Target, a DUF2564 domain-containing protein from Salipaludibacillus: MTEDYQTIEQIELAIKAAERTVGQATMSMDEDQLNNATMALEQAKKQLEQAKMQNMNHETWQYSTAMINRLSHQVEEAKE

Starting binder, a nanobody (VHH): EVQLVESGGGLVQAGGSLRLSCVASGILTDDDLMAWYRQPPGNERDWVATIIRESTAYADSVKGRFTVSRDNAKNTLYLQMNSLEPEDTATYYCWDVSENIWGQGTLVTVSS

A model of the two together, with the target as the first chain:
Amino acid sequence: MTEDYQTIEQIELAIKAAERTVGQATMSMDEDQLNNATMALEQAKKQLEQAKMQNMNHETWQYSTAMINRLSHQVEEAKE
Amino acid sequence: EVQLVESGGGLVQAGGSLRLSCVASGILTDDDLMAWYRQPPGNERDWVATIIRESTAYADSVKGRFTVSRDNAKNTLYLQMNSLEPEDTATYYCWDVSENIWGQGTLVTVSS
């Protein structure tokens, strides 16, 4: 039960961590922080790709992918 | 395979301070997204702080009171917790998000 936080909840936690890094970077507009936010999103995406290989639920995959894409656009807009 | 071990938890009175440590059995790099999460009794894990390279971010509820830092020479992630409040009572976990490795947690109890 405690160790049964499965792929879905782990992905949500990973996206949350990346999202918070993005939020700080877009508030500061610091170039190094924006680049680090991109790196954080890549690591959350890596987890998502690994979960897909482990037979992740399709709806969770679509939602998680959309979240990562949205966050990536926020970072790119901030770099303008 | 990397393992993470948290320590430094315990019972502290409100207003007190604790420093949590998260020691990795393998080499940590600045490039790994690392996070602290906490799980209050009977609740889900809540995000506390993240660090990647020099970038840090904090939950609003801990901002100004908690500081995350890393000492790569010691393969250790720290969470300095000041001005502790009873609502900070939780099991605190460190997490290497890139490798998807969690520590086993350390209990922090803040009494009023």

The site is a helical surface of the target, where A14, A17 and A40 lie among larger residues such as L13, R20, N36, M39, Q43 and Q47. The nanobody meets it with all three CDRs and with framework residues Y37, W47 and W102. Numbering is sequential along each chain and follows no antibody scheme. All structures and binding effects described here are computed, not measured. Each mutant is made from and compared with the reference, the best design up to that point, which is initially the starting binder.

The first mutant is L33W, in CDR1. L33 rests against target A17 and A40, and its backbone hydrogen-bonds to target Q43. The replacement is predicted to impair binding severely. No reliable bound structure emerges, probably because the indole is too large for the space over the two alanines.

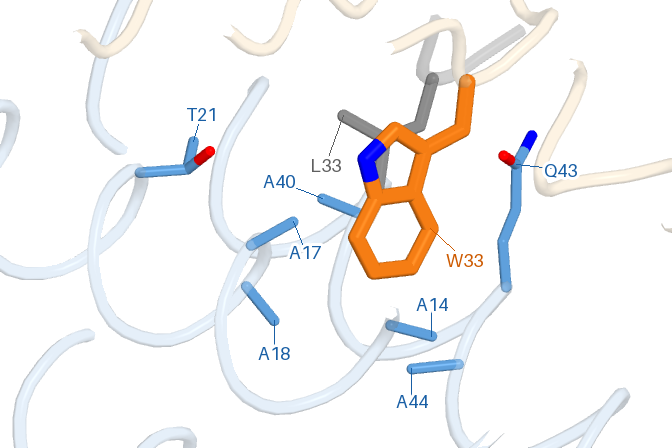
L33W near target A17, A40 and Q43, with the old side chain gray, the new one orange and target residues blue. The close-ups each come from a single predicted structure, whose polar contacts are dashed; only those that persist from model to model count as bonds in the text.

I52Y/N100Q alters CDR2, where I52 contacts target N36, M39 and A40, and CDR3, where N100 lies against target Q47. The pair is expected to hurt badly, and the complex cannot be modelled with confidence. Tyrosine may crowd the surface that isoleucine covers, although the two effects cannot be separated.

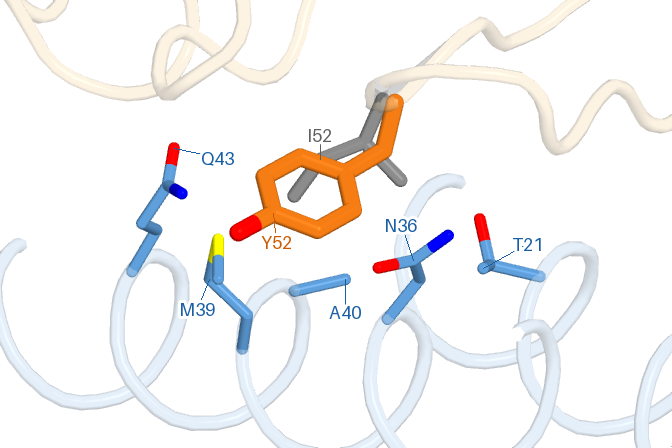
I52Y overlaid on the reference pose, with target N36, M39 and A40.

S98R lengthens a CDR3 residue that touches target Q43. It is predicted to improve binding and becomes the reference. R98 still lies against Q43, and binder L33 gains a contact with target A18. The longer side chain may cover Q43 better, and its positive charge may suit a target that is acidic overall, though no salt bridge appears.

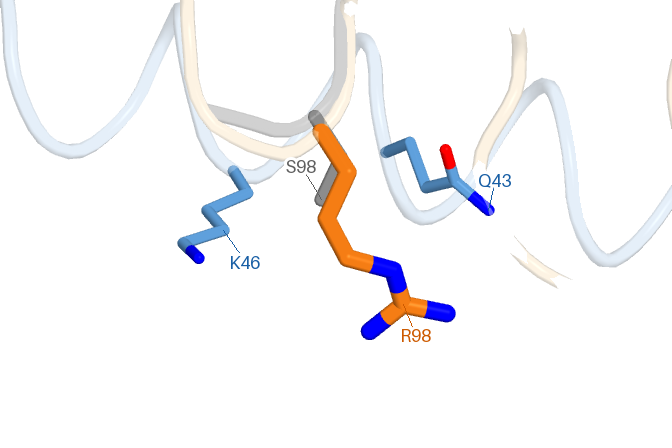
S98R beside target Q43 and K46.

W95T/V97H changes two more CDR3 positions. W95 covers target L13 and A14, while V97 touches A14 and hydrogen-bonds through its backbone to target Q47. Together the replacements are expected to help, and both join S98R in the reference. T95 has no persistent target contact, but H97 reaches both L13 and A14 and keeps the bond to Q47, which the R98 backbone now also engages. Binder I52 loses its contact with target N36, and binder W102 its hydrogen bond to target Q10. The imidazole plausibly takes over from the departing tryptophan and lets the loop settle, but neither replacement can be credited alone.

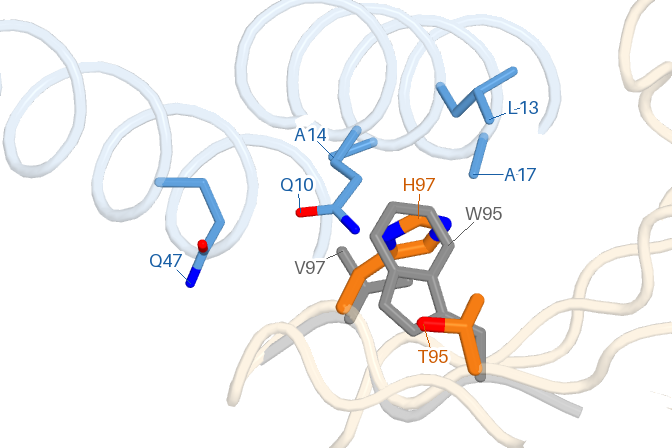
W95T/V97H with target Q10, L13, A14 and Q47.

R98E reverses the charge of the residue that now lies on target Q43 and makes a backbone bond to Q47. Binding is predicted to be strongly impaired, with no dependable placement of the nanobody. Glutamate could form the same backbone bond, so its negative charge or shorter reach is the likelier cause.

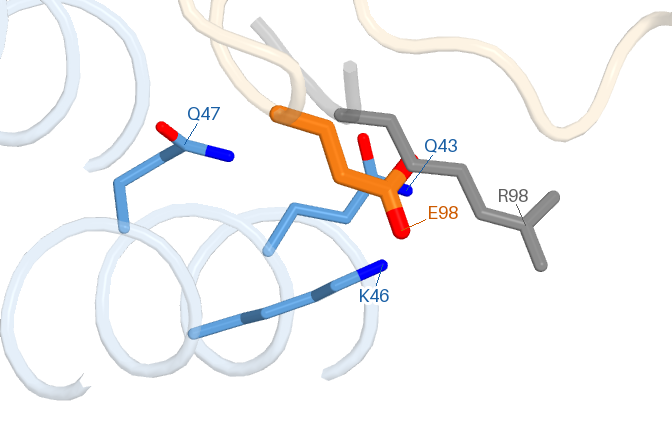
R98E overlaid on the reference pose, with target Q43, K46 and Q47.

I52Y/R53S replaces neighbors in CDR2, with I52 resting on target M39 and A40, and R53 on N36 and M39. This mutant is expected to hurt greatly and yields no trustworthy complex. Its sharing I52Y with an earlier mutant casts suspicion on the tyrosine, but serine also removes most of the side chain that lies along M39.

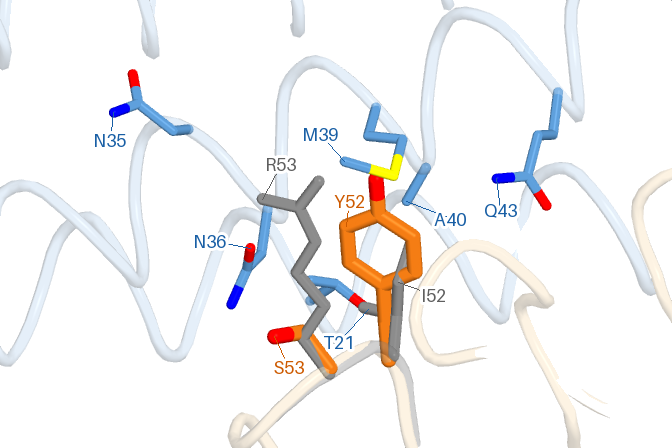
I52Y/R53S overlaid on the reference pose, with target N36, M39 and A40.

R53F/T56R puts an aromatic ring in place of the arginine on target N36 and M39, and enlarges T56, which only grazes target Q24. The combination is predicted to impair binding sharply, leaving the binding mode unresolved. A rigid ring may follow this partly polar surface poorly, or R56 may be responsible.

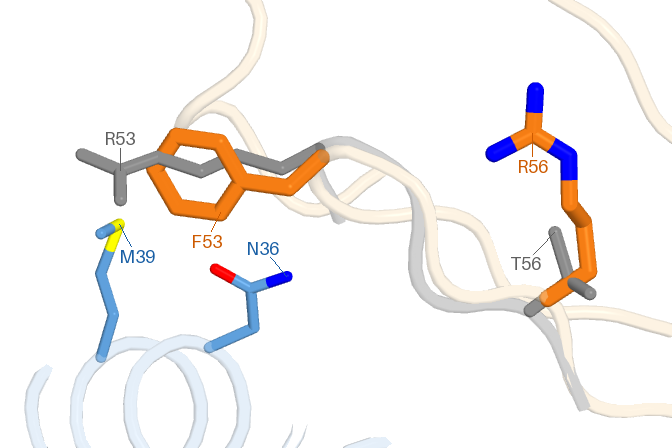
R53F/T56R overlaid on the reference pose, with target N36 and M39.

R53D changes that same contact with target N36 and M39 on its own. It is expected to hurt severely, and no convincing complex forms in the model. Aspartate is both short and negative, so lost reach and reversed charge are each possible causes.

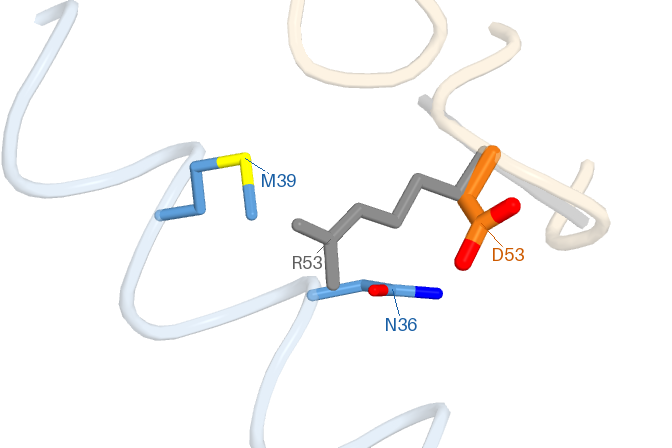
R53D overlaid on the reference pose, with target N36 and M39.

In H97K, lysine replaces the ring that covers target L13 and A14. The change is predicted to impair binding heavily. With no reliable structure the reason is uncertain, but a charged amine would be costly to bury on this nonpolar patch, which accommodates valine or histidine.

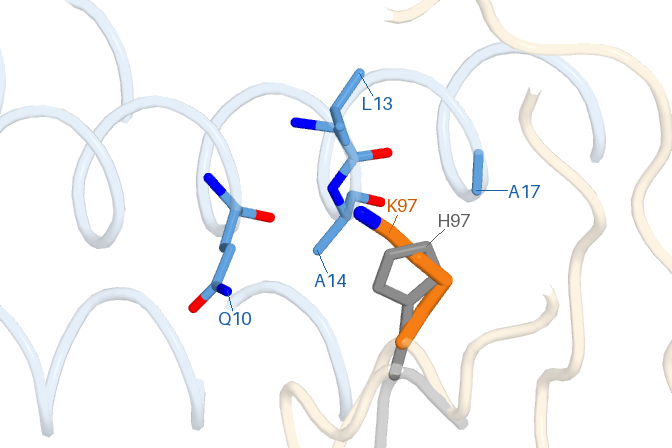
H97K overlaid on the reference pose, with target Q10, L13 and A14.

L33V shortens the CDR1 side chain that now spans target A17, A18 and A40. Although chemically conservative, it is expected to hurt a great deal, and the nanobody finds no well-defined position. Valine probably falls short of the alanines, whose methyl groups cannot extend to fill a gap.

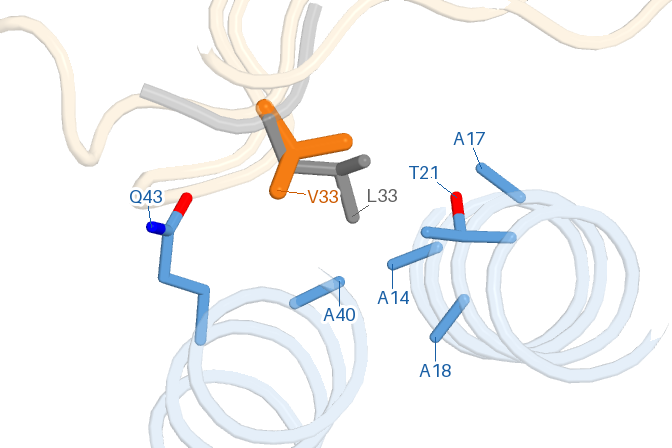
L33V overlaid on the reference pose, with target A17, A18 and A40.

R53Q offers target N36 and M39 a neutral amide in place of arginine. Here the replacement is predicted to impair binding markedly. The nanobody shifts on the target, and Q53 keeps N36 but loses M39. Since a neutral residue also fares poorly, an added negative charge is unlikely to explain R53D fully, and arginine's length or positive charge seems to matter.

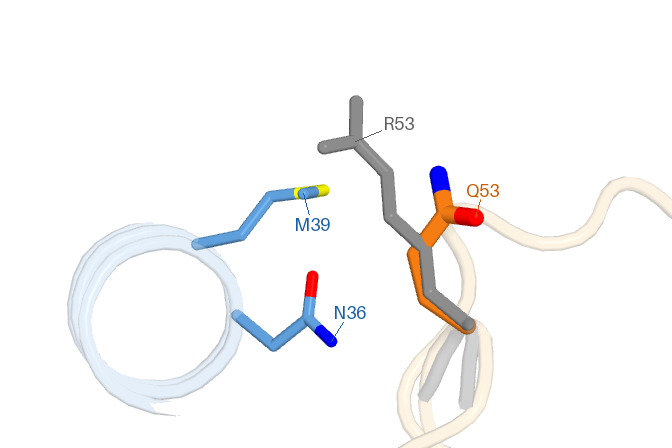
R53Q with target N36 and M39.

T50Y enlarges a small CDR2 residue that sits against target A17. The mutant is expected to hurt considerably and gives no credible bound arrangement. The helix probably passes too close here to admit a phenol ring.

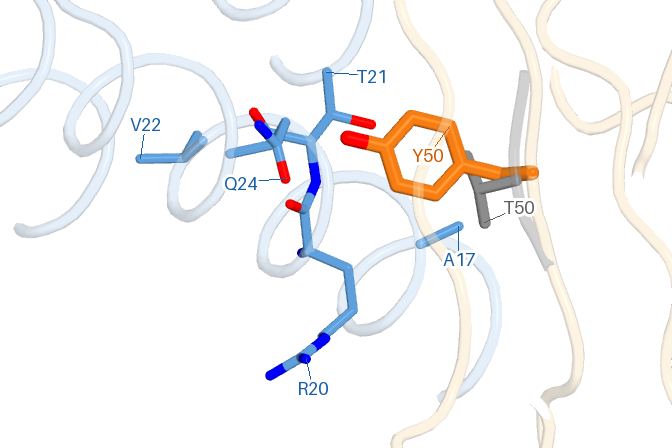
T50Y overlaid on the reference pose, with target A17, R20, T21 and Q24.

D32E adds one methylene to a CDR1 residue in marginal contact with target Q43. It is predicted to leave binding essentially unchanged, and the reference retains D32. E32 likewise only brushes Q43, consistent with a peripheral position where a small change in length matters little.

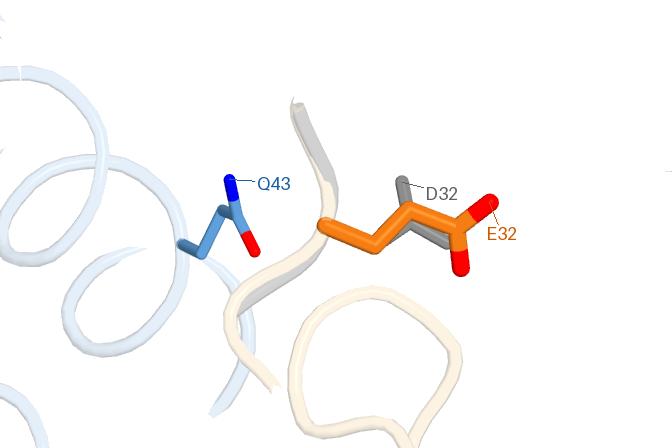
D32E beside target Q43.

L33Y/R98L alters both the leucine over target A17, A18 and A40 and the arginine along target Q43. The two together are expected to hurt badly, and no complex is confidently modelled. Tyrosine may overfill position 33, as tryptophan appears to, so the mutant says little about leucine at 98.

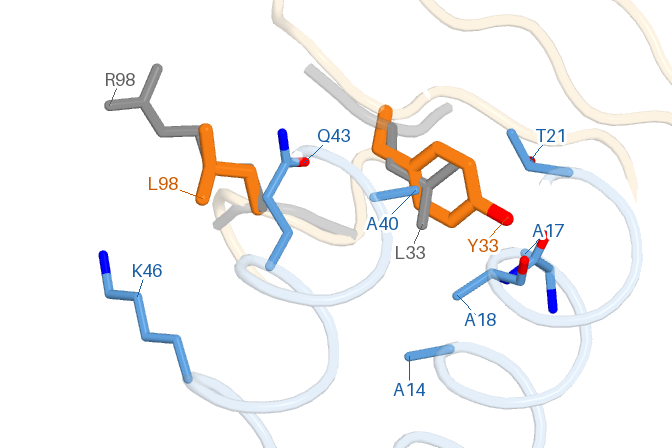
L33Y/R98L overlaid on the reference pose, with target A17, A18, A40 and Q43.

L33K/E99D introduces a charge over the same three alanines and shortens CDR3 residue E99, which scarcely reaches target Q47. This pair is predicted to impair binding severely, with the nanobody's position left undetermined. Burying lysine among methyl groups is the more plausible cause, though E99D is not tested separately.

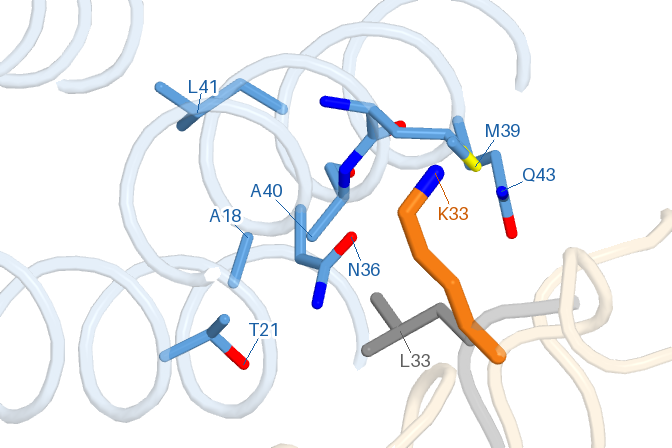
L33K overlaid on the reference pose, with target A18, T21, A40 and Q43.

L33I keeps the size and hydrophobicity of the residue on target A17, A18 and A40 but moves its branch toward the backbone. It is expected to hurt greatly, and the modelled complex is unreliable. Taken with the other replacements at 33, this suggests that the site selects for leucine's shape as well as its volume.

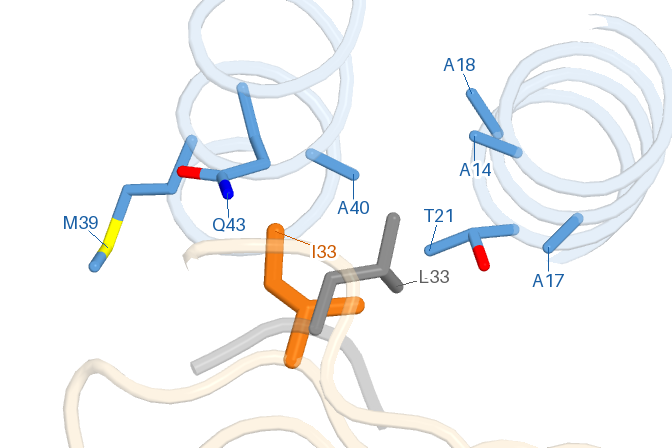
L33I with target A17, A18, A40 and Q43.

The best design overall is W95T/V97H/S98R. It is predicted to improve binding greatly over the starting nanobody, although its interface is modelled with only moderate confidence.

Final sequence: EVQLVESGGGLVQAGGSLRLSCVASGILTDDDLMAWYRQPPGNERDWVATIIRESTAYADSVKGRFTVSRDNAKNTLYLQMNSLEPEDTATYYCTDHRENIWGQGTLVTVSS

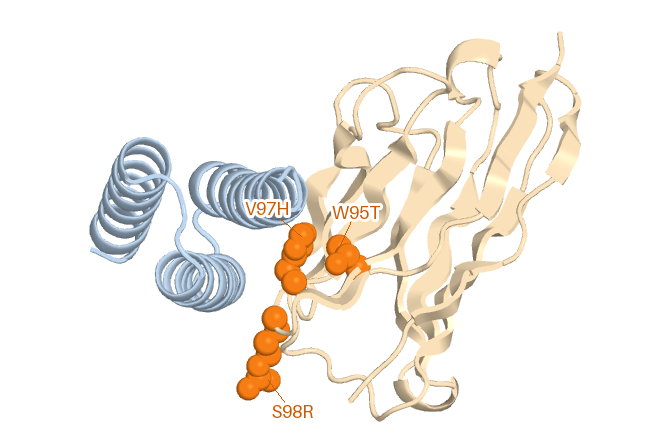
The final complex, with the target pale blue, the binder pale orange and the side chains that differ from the start as orange spheres.

Against this target, the predictions favor a close fit over the alanines, bordered by long polar side chains. Binder position 33 calls for leucine over target A17, A18 and A40, since larger, smaller and differently branched residues all fare poorly. Nearby, the models support a small residue at 50 and, less directly, isoleucine at 52. Arginine is favored at 53, along target N36 and M39, and at 98, along target Q43. Histidine at 97, paired with threonine at 95, suits target L13 and A14.

Backbone hydrogen bonds from binder 31 and 33 to target Q43, and from 97 and 98 to Q47, complete the modelled interface, along with the untested contacts of binder Y37, W47, S55 and W102. Peripheral position 32 accepts either acidic residue. The predictions argue against aromatic bulk at 33, 50 and probably 52, lysine on the nonpolar patches, shorter side chains at 53, and acids in place of either arginine.